Designing a minibinder against an AsnC family transcriptional regulator

The target is a transcriptional regulator of the AsnC family, possibly just one domain of it, and the binder is a 75-residue miniprotein.

Target sequence: MVETVDHLHLVDVAILNALQEDGRMVYADLARHAGMSDSACLRRVKQLEAKGIIERYGAFVDQKAVGLPLNVFLTVTLTSQAEHALREFEADIASVAEVMECFLMTGTADYLIRLVARDVDDLESLHARKLTRLKHVARVTSSIAMRQVVKRSRLPLRP

Starting binder: GFEEVLRFFFRFLKRLEERGELPELLVTIERDPERYIFRIRLGDRVIEAEFDRDDSPEKAERLADEFERRVEEAL

Co-folded model of the target and the binder:
């Protein structure tokens, strides 16, 4: 059972907002931000972790800085919406390391996918070698993103 | 074949990338078993080329050259 937003107190929102901005914040500073004692804050953070509300900690990495500046969006239409066709396509797409996100869209078996790529040569290789091998594909539309207008990692929590 | 069509298109994209033009263009590649459609949008202008699977290499090259010319004119 997933705990609902109804049980997310003001102090939880303060903790989560602070950690979403600085996941390396020491407990003393976090407790001060949340208006709690150090021990109460530590306990509450551990509860949020145990409940899976804090999913994991990680670094955010700049795509341009690491040489993967291209974002490419695919929309995919399959030849069949049979369950085996969905599973086989999804297994194929899961094996493509450049795929960052893949969503089965509501109302149809169409997928929306975000890929990252190094450059135009890399993108050519992806199209020629990997995307052509996806099973059950009726149509792929590939769009190179011009500019990332908003990049936001912090979930907008309400008190 | 489709590999030749992809080579023509991506060679052109690579030149645009090298010139710093690529970030200003909306580039779309549409594919089904019978054809490719390449589309570049710059502002209100849309330049498209359609390549059928059965197009001769000579026809594909002419279509690619025309497509490139139209995009260069729009830039």

The site combines a helical face of the target (Val120, Asp121, Leu123, Glu124 and His127) with a strand running from Ala138 to Ile144, flanked by loop residues Asp119 and Met146. The binder lays its first helix against the helical face and pairs its first strand with the target's strand through backbone hydrogen bonds. Every effect described here reflects how a model judges the interface, so structures and outcomes alike are computed, not measured.

1. Adding L6K, K14R, L22K and E24I to the binder should make predicted binding far weaker. The model cannot place this candidate reliably. Of the original residues, only Lys14 is firmly engaged, through a salt bridge to the target's Asp121. Replacing two leucines with lysine might disturb the binder's fold, but no single change can be blamed.

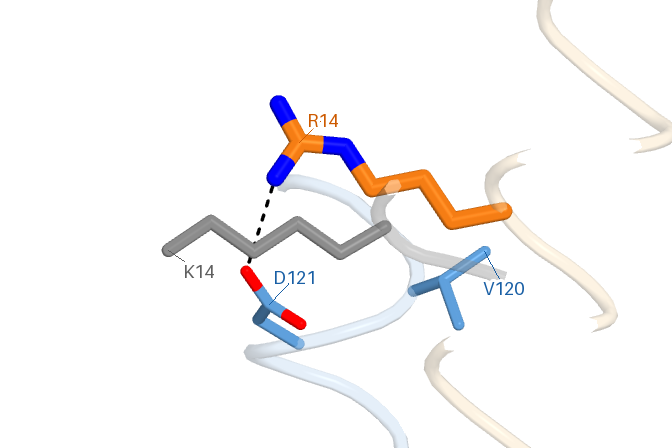
K14R near the target's Val120 and Asp121, with the old side chain in gray, the new one in orange and target residues in blue. Each close-up shows one of several predicted models, with close polar atoms joined by dashes; the text counts only contacts that most of the models share.

2. The L25R variant is predicted to bind more weakly than the best design so far, still the starting binder. Leucine and arginine alike only graze the target's Met146 from this loop position, so the contacts do not explain the loss.

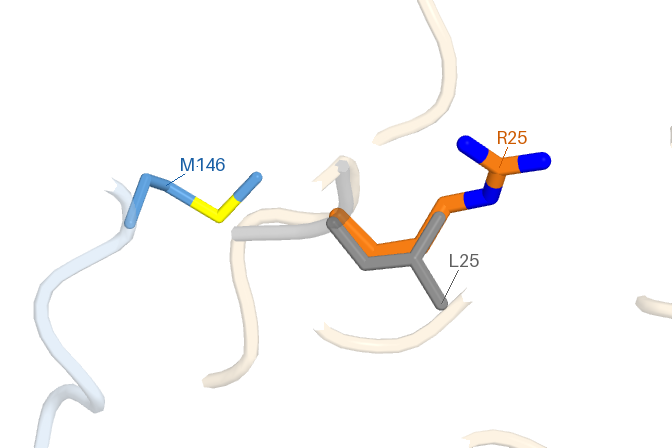
L25R beside the target's Met146.

3. With P23G and I29W, predicted affinity improves, and both changes are carried forward. Loop position 23 stays at the margin of the site. On the binder's strand, Ile29 rests against the target's His127, whereas Trp29 lies against Leu123, Ser142 and Ile144 and keeps the backbone hydrogen bond to Ser142. The large ring plausibly fills the space between the target's helix and strand, although the glycine may also contribute.

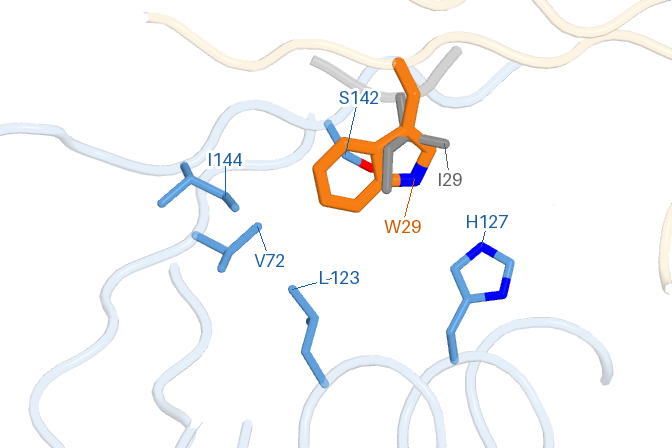
I29W among the target's Val72, Leu123, His127, Ser142 and Ile144.

4. The pair E30D and P33V, compared with the best design so far, is predicted to reduce affinity. The shorter Asp30 retains the salt bridge to the target's Arg139 but gives up packing against Arg139 and Thr141, while loop position 33 loses its faint contact with Ala138. The binder also shifts, separating its Leu13 from Val120 and its Val27 from Ile144. Losing that hydrophobic contact and strand pairing probably outweighs the contacts gained elsewhere.

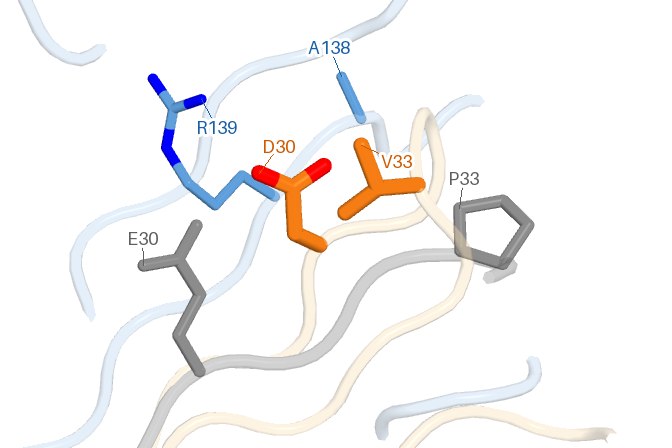
E30D and P33V near the target's Ala138 and Arg139, with the old binder laid onto the new pose.

5. Introducing R31E is expected to tighten binding, and this candidate becomes the best design so far. Arg31, on the binder's strand, offers only a backbone hydrogen bond to the target's Val140. Glu31 keeps it, nestles against Val140 and His127, and hydrogen-bonds to His127. A carboxylate is a good acceptor for a histidine ring's NH, which likely accounts for the gain.

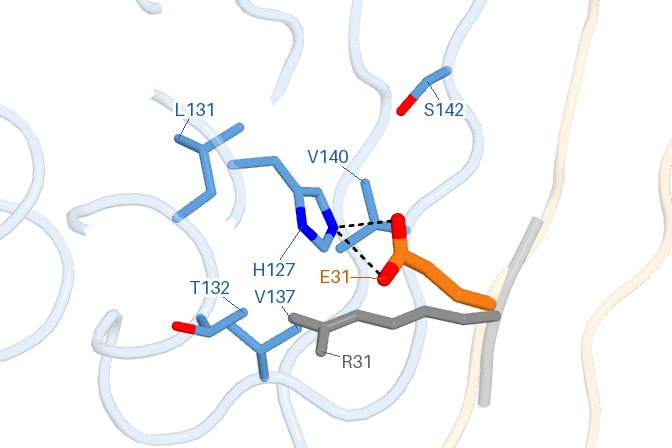
R31E with the target's His127, Val140 and neighboring residues.

6. The L26F variant is predicted to bind on par with the best design so far, and it is not kept. Leu26, on the binder's strand, only skims the target's Ile144 and Met146, while phenylalanine settles against Met146. Aromatic rings often pair well with methionine, but extra contact at this edge seems to add little.

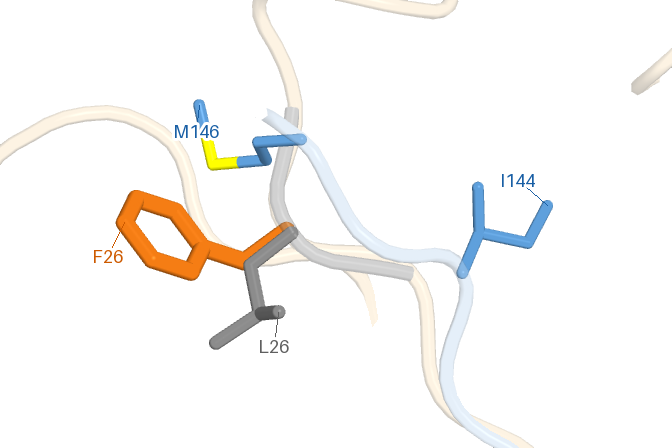
L26F beside the target's Ile144 and Met146.

7. With F10W, predicted affinity is about unchanged, so Phe10 stays. Either ring reaches from the binder's helix to the target's Leu123, Glu124 and His127. The larger one finds no new partner, suggesting that phenylalanine already covers this patch.

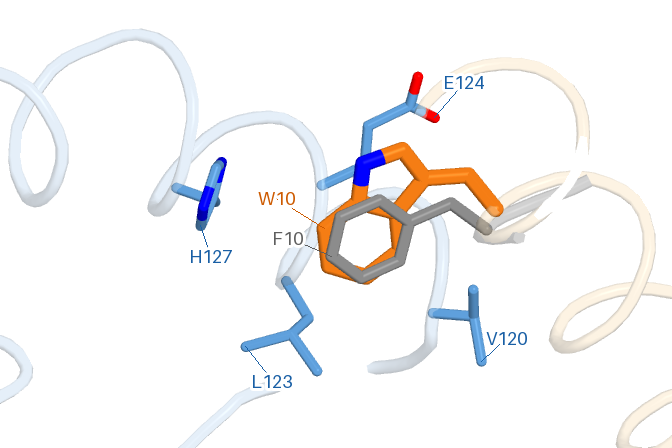
F10W against the target's Val120, Leu123, Glu124 and His127.

8. L25N is predicted to lower affinity relative to the best design so far. Position 25 remains peripheral to the target's Met146, but the binder's Thr28 trades its hydrogen bond to Ser143 for simple packing. Since arginine also fares worse here, leucine may help hold the loop that leads into the binding strand.

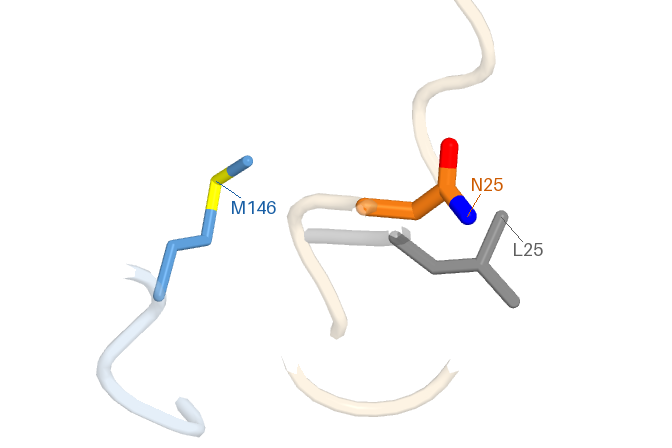
L25N beside the target's Met146.

9. Adding V27F is expected to weaken binding. Phe27 preserves the backbone hydrogen bond to the target's Ile144 but loses valine's packing against that residue, and the bond from the binder's Thr28 to Ser143 also goes. A compact, branched side chain suits a strand and apparently fits here better than a ring.

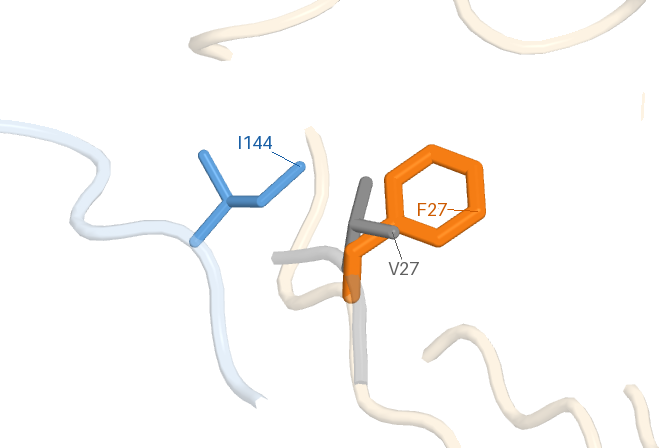
V27F next to the target's Ile144.

10. The candidate carrying L6T, L13W, K14W and L25I is predicted to bind far more weakly than the best design so far. No dependable bound structure emerges. Positions 6 and 25 are marginal contacts beforehand, but Leu13 leans on the target's Val120 and Lys14 pairs with Asp121. Tryptophans could crowd this patch and cannot supply the salt bridge, though the individual effects are unknown.

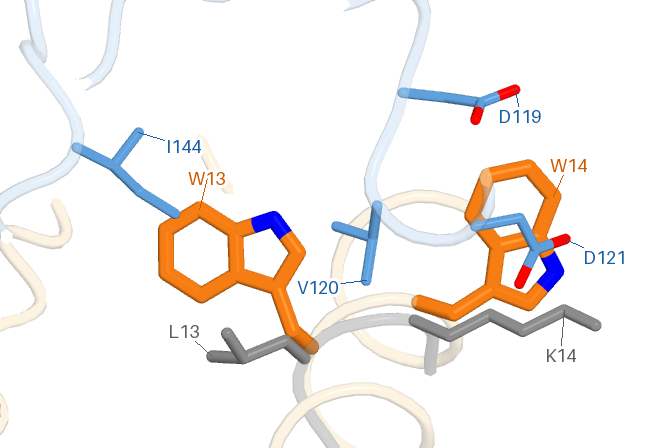
L13W and K14W near the target's Asp119, Val120, Asp121 and Ile144, with the variant laid onto the earlier design's pose.

11. With W29M, E31Q, F38N and D65R, predicted affinity falls. Met29 no longer reaches the target's Leu123 or Ile144, and Gln31 loses the hydrogen bond to His127. Both keep their backbone pairing, which hints that the side chains matter in their own right. Positions 38 and 65, on the binder's second strand and second helix, make no lasting target contact but could affect the fold.

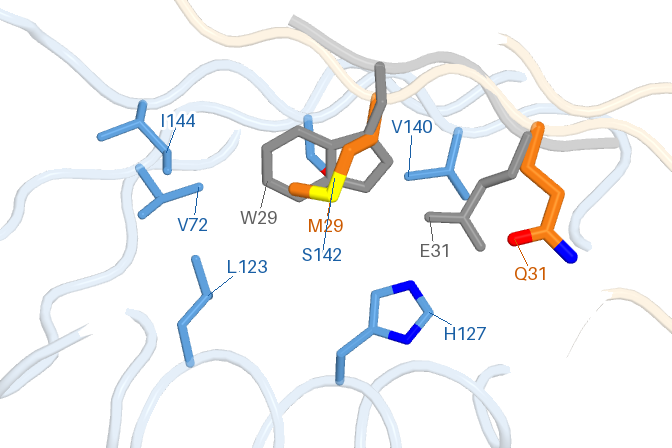
W29M and E31Q with the target's Leu123, His127, Val140, Ser142, Ile144 and Val72.

12. Together, K14T, E17K, E24K and E31D are predicted to reduce affinity sharply. Thr14 replaces the salt bridge to the target's Asp121 with a hydrogen bond. Lys17 loses glutamate's bond to the Val120 backbone, and Asp31, probably too short, loses the bond to His127. Position 24 stays at the fringe, near Met146. Several polar anchors weaken at once, so their shares cannot be separated.

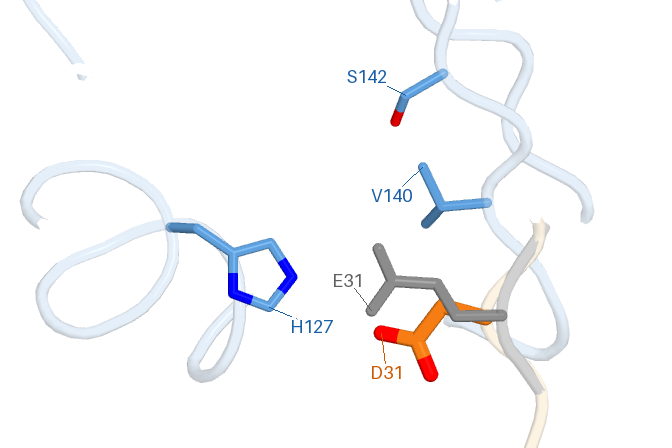
E31D near the target's His127, Val140 and Ser142.

13. Adding F10R, L25W, V27Y and W29Y should make modelled binding much weaker. The model finds no trustworthy placement, so the new contacts cannot be read. Besides altering the loop, these changes replace Phe10, Val27 and Trp29, which cover the target's Leu123 and Ile144. Disrupting that hydrophobic center is a plausible cause.

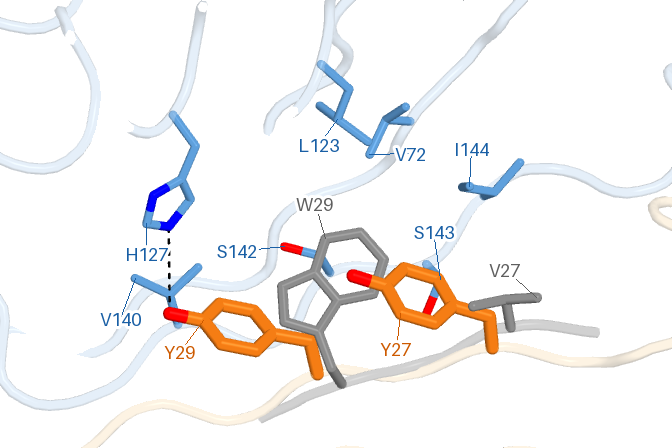
W29Y and V27Y near the target's Leu123, His127, Ser142, Ile144 and surrounding residues.

14. The E30K variant is expected to bind about as well as the best design so far, and it is not adopted. In that design, Glu30 only brushes the target's Arg139, Val140 and Thr141, whereas Lys30 rests against Thr141. Tolerance of a reversed charge suggests that a salt bridge to Arg139 is dispensable.

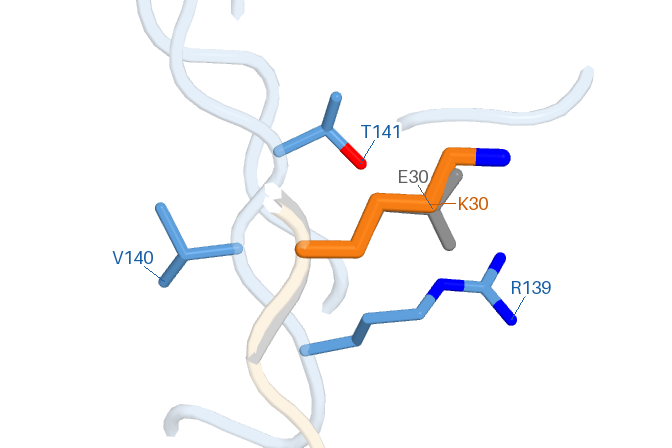
E30K beside the target's Arg139, Val140 and Thr141.

15. With L13Y, predicted affinity drops steeply. Leu13 sits against the target's Val120, but Tyr13 meets Met146 instead. The binder's helix rearranges its contacts, with Phe10 leaving Leu123 and Glu124, and Lys14 no longer packing against Asp121. The ring seems too large for the original fit, consistent with the earlier candidate containing Trp13.

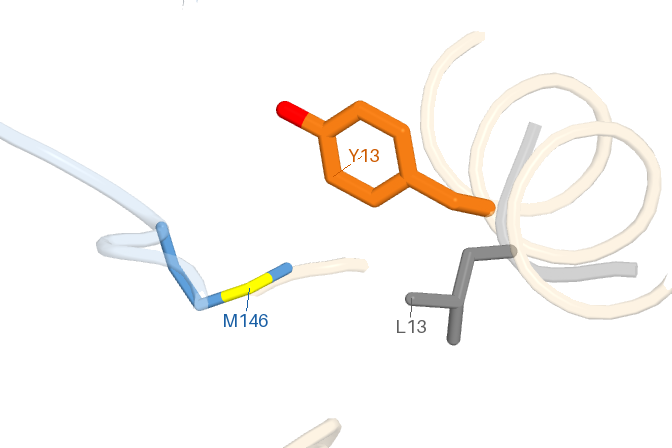
L13Y near the target's Met146, with the old binder laid onto the new pose.

16. The combination of F10S, E17V, L26F and E30Q is predicted to cut affinity greatly. Ser10 is too small to cover the target's Leu123, Glu124 and His127, and Val17 loses its hold on Asp119 and Val120. Phe26 meets Met146 and Gln30 meets Arg139. Because L26F alone is neutral and position 30 tolerates lysine, the helix changes are the likelier culprits.

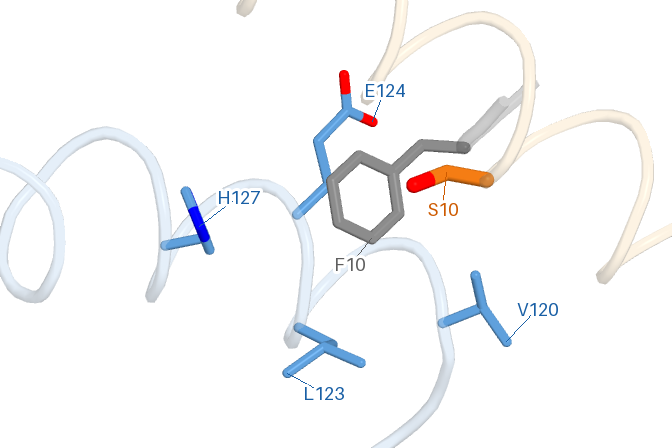
F10S facing the target's Val120, Leu123, Glu124 and His127.

17. Adding E24K alone is expected to tighten binding, and the change is kept. Either loop residue makes only glancing contact with the target's Met146, so the contacts leave the gain unexplained. The same change appears in candidate 12, where its companions presumably mask any benefit.

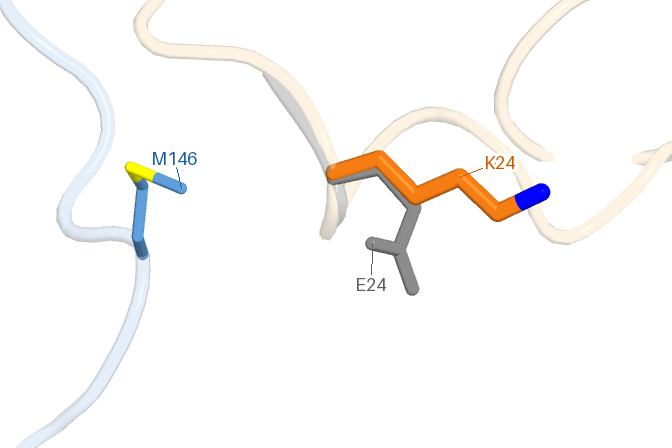
E24K beside the target's Met146.

18. The candidate with K14R, D32G, I37T and E73A is predicted to bind more strongly than the best design so far, and all four changes are kept. Arg14 maintains lysine's contacts with the target's Val120 and Asp121 and adds a salt bridge to Glu124, as its broad guanidinium group allows. Gly32, in a loop, gives up packing against Arg139, while positions 37 and 73 make no stable target contact. The new bridge is an attractive explanation, but K14R is never tested alone and also appears in candidate 1.

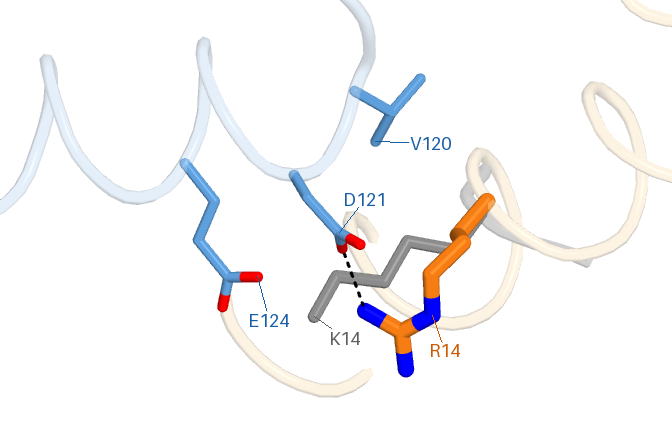
K14R with the target's Val120, Asp121 and Glu124.

Candidate 18 is the best design overall, with a confidently modelled interface and far stronger predicted binding than the start. It carries K14R, P23G, E24K, I29W, R31E, D32G, I37T and E73A.

Final binder: GFEEVLRFFFRFLRRLEERGELGKLLVTWEEGPERYTFRIRLGDRVIEAEFDRDDSPEKAERLADEFERRVEAAL

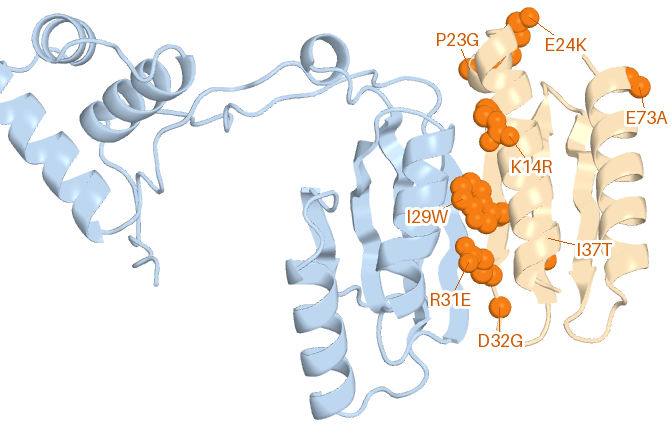
The whole final complex, with the target in pale blue, the binder in pale orange and side chains that differ from the start as orange spheres.

The predictions favor a binder whose positions 27, 29 and 31 pair backbone to backbone with the target's Ile144, Ser142 and Val140. Their preferred side chains are a compact valine at 27, a large tryptophan at 29 and a glutamate at 31 that reaches His127, with Thr28 hydrogen-bonding to Ser143. On the binder's helix, they favor an aromatic ring at 10, leucine at 13 against Val120, a positive charge at 14 facing Asp121 and Glu124, and glutamate at 17 for the Val120 backbone. In the loop, Lys24 and Leu25 are preferred despite little direct contact, while positions 26 and 30 allow some variation. The predictions argue against bulky rings at 13 or 27, polar replacements at 25, and combinations that strip the ring from 10 or the charge from 14.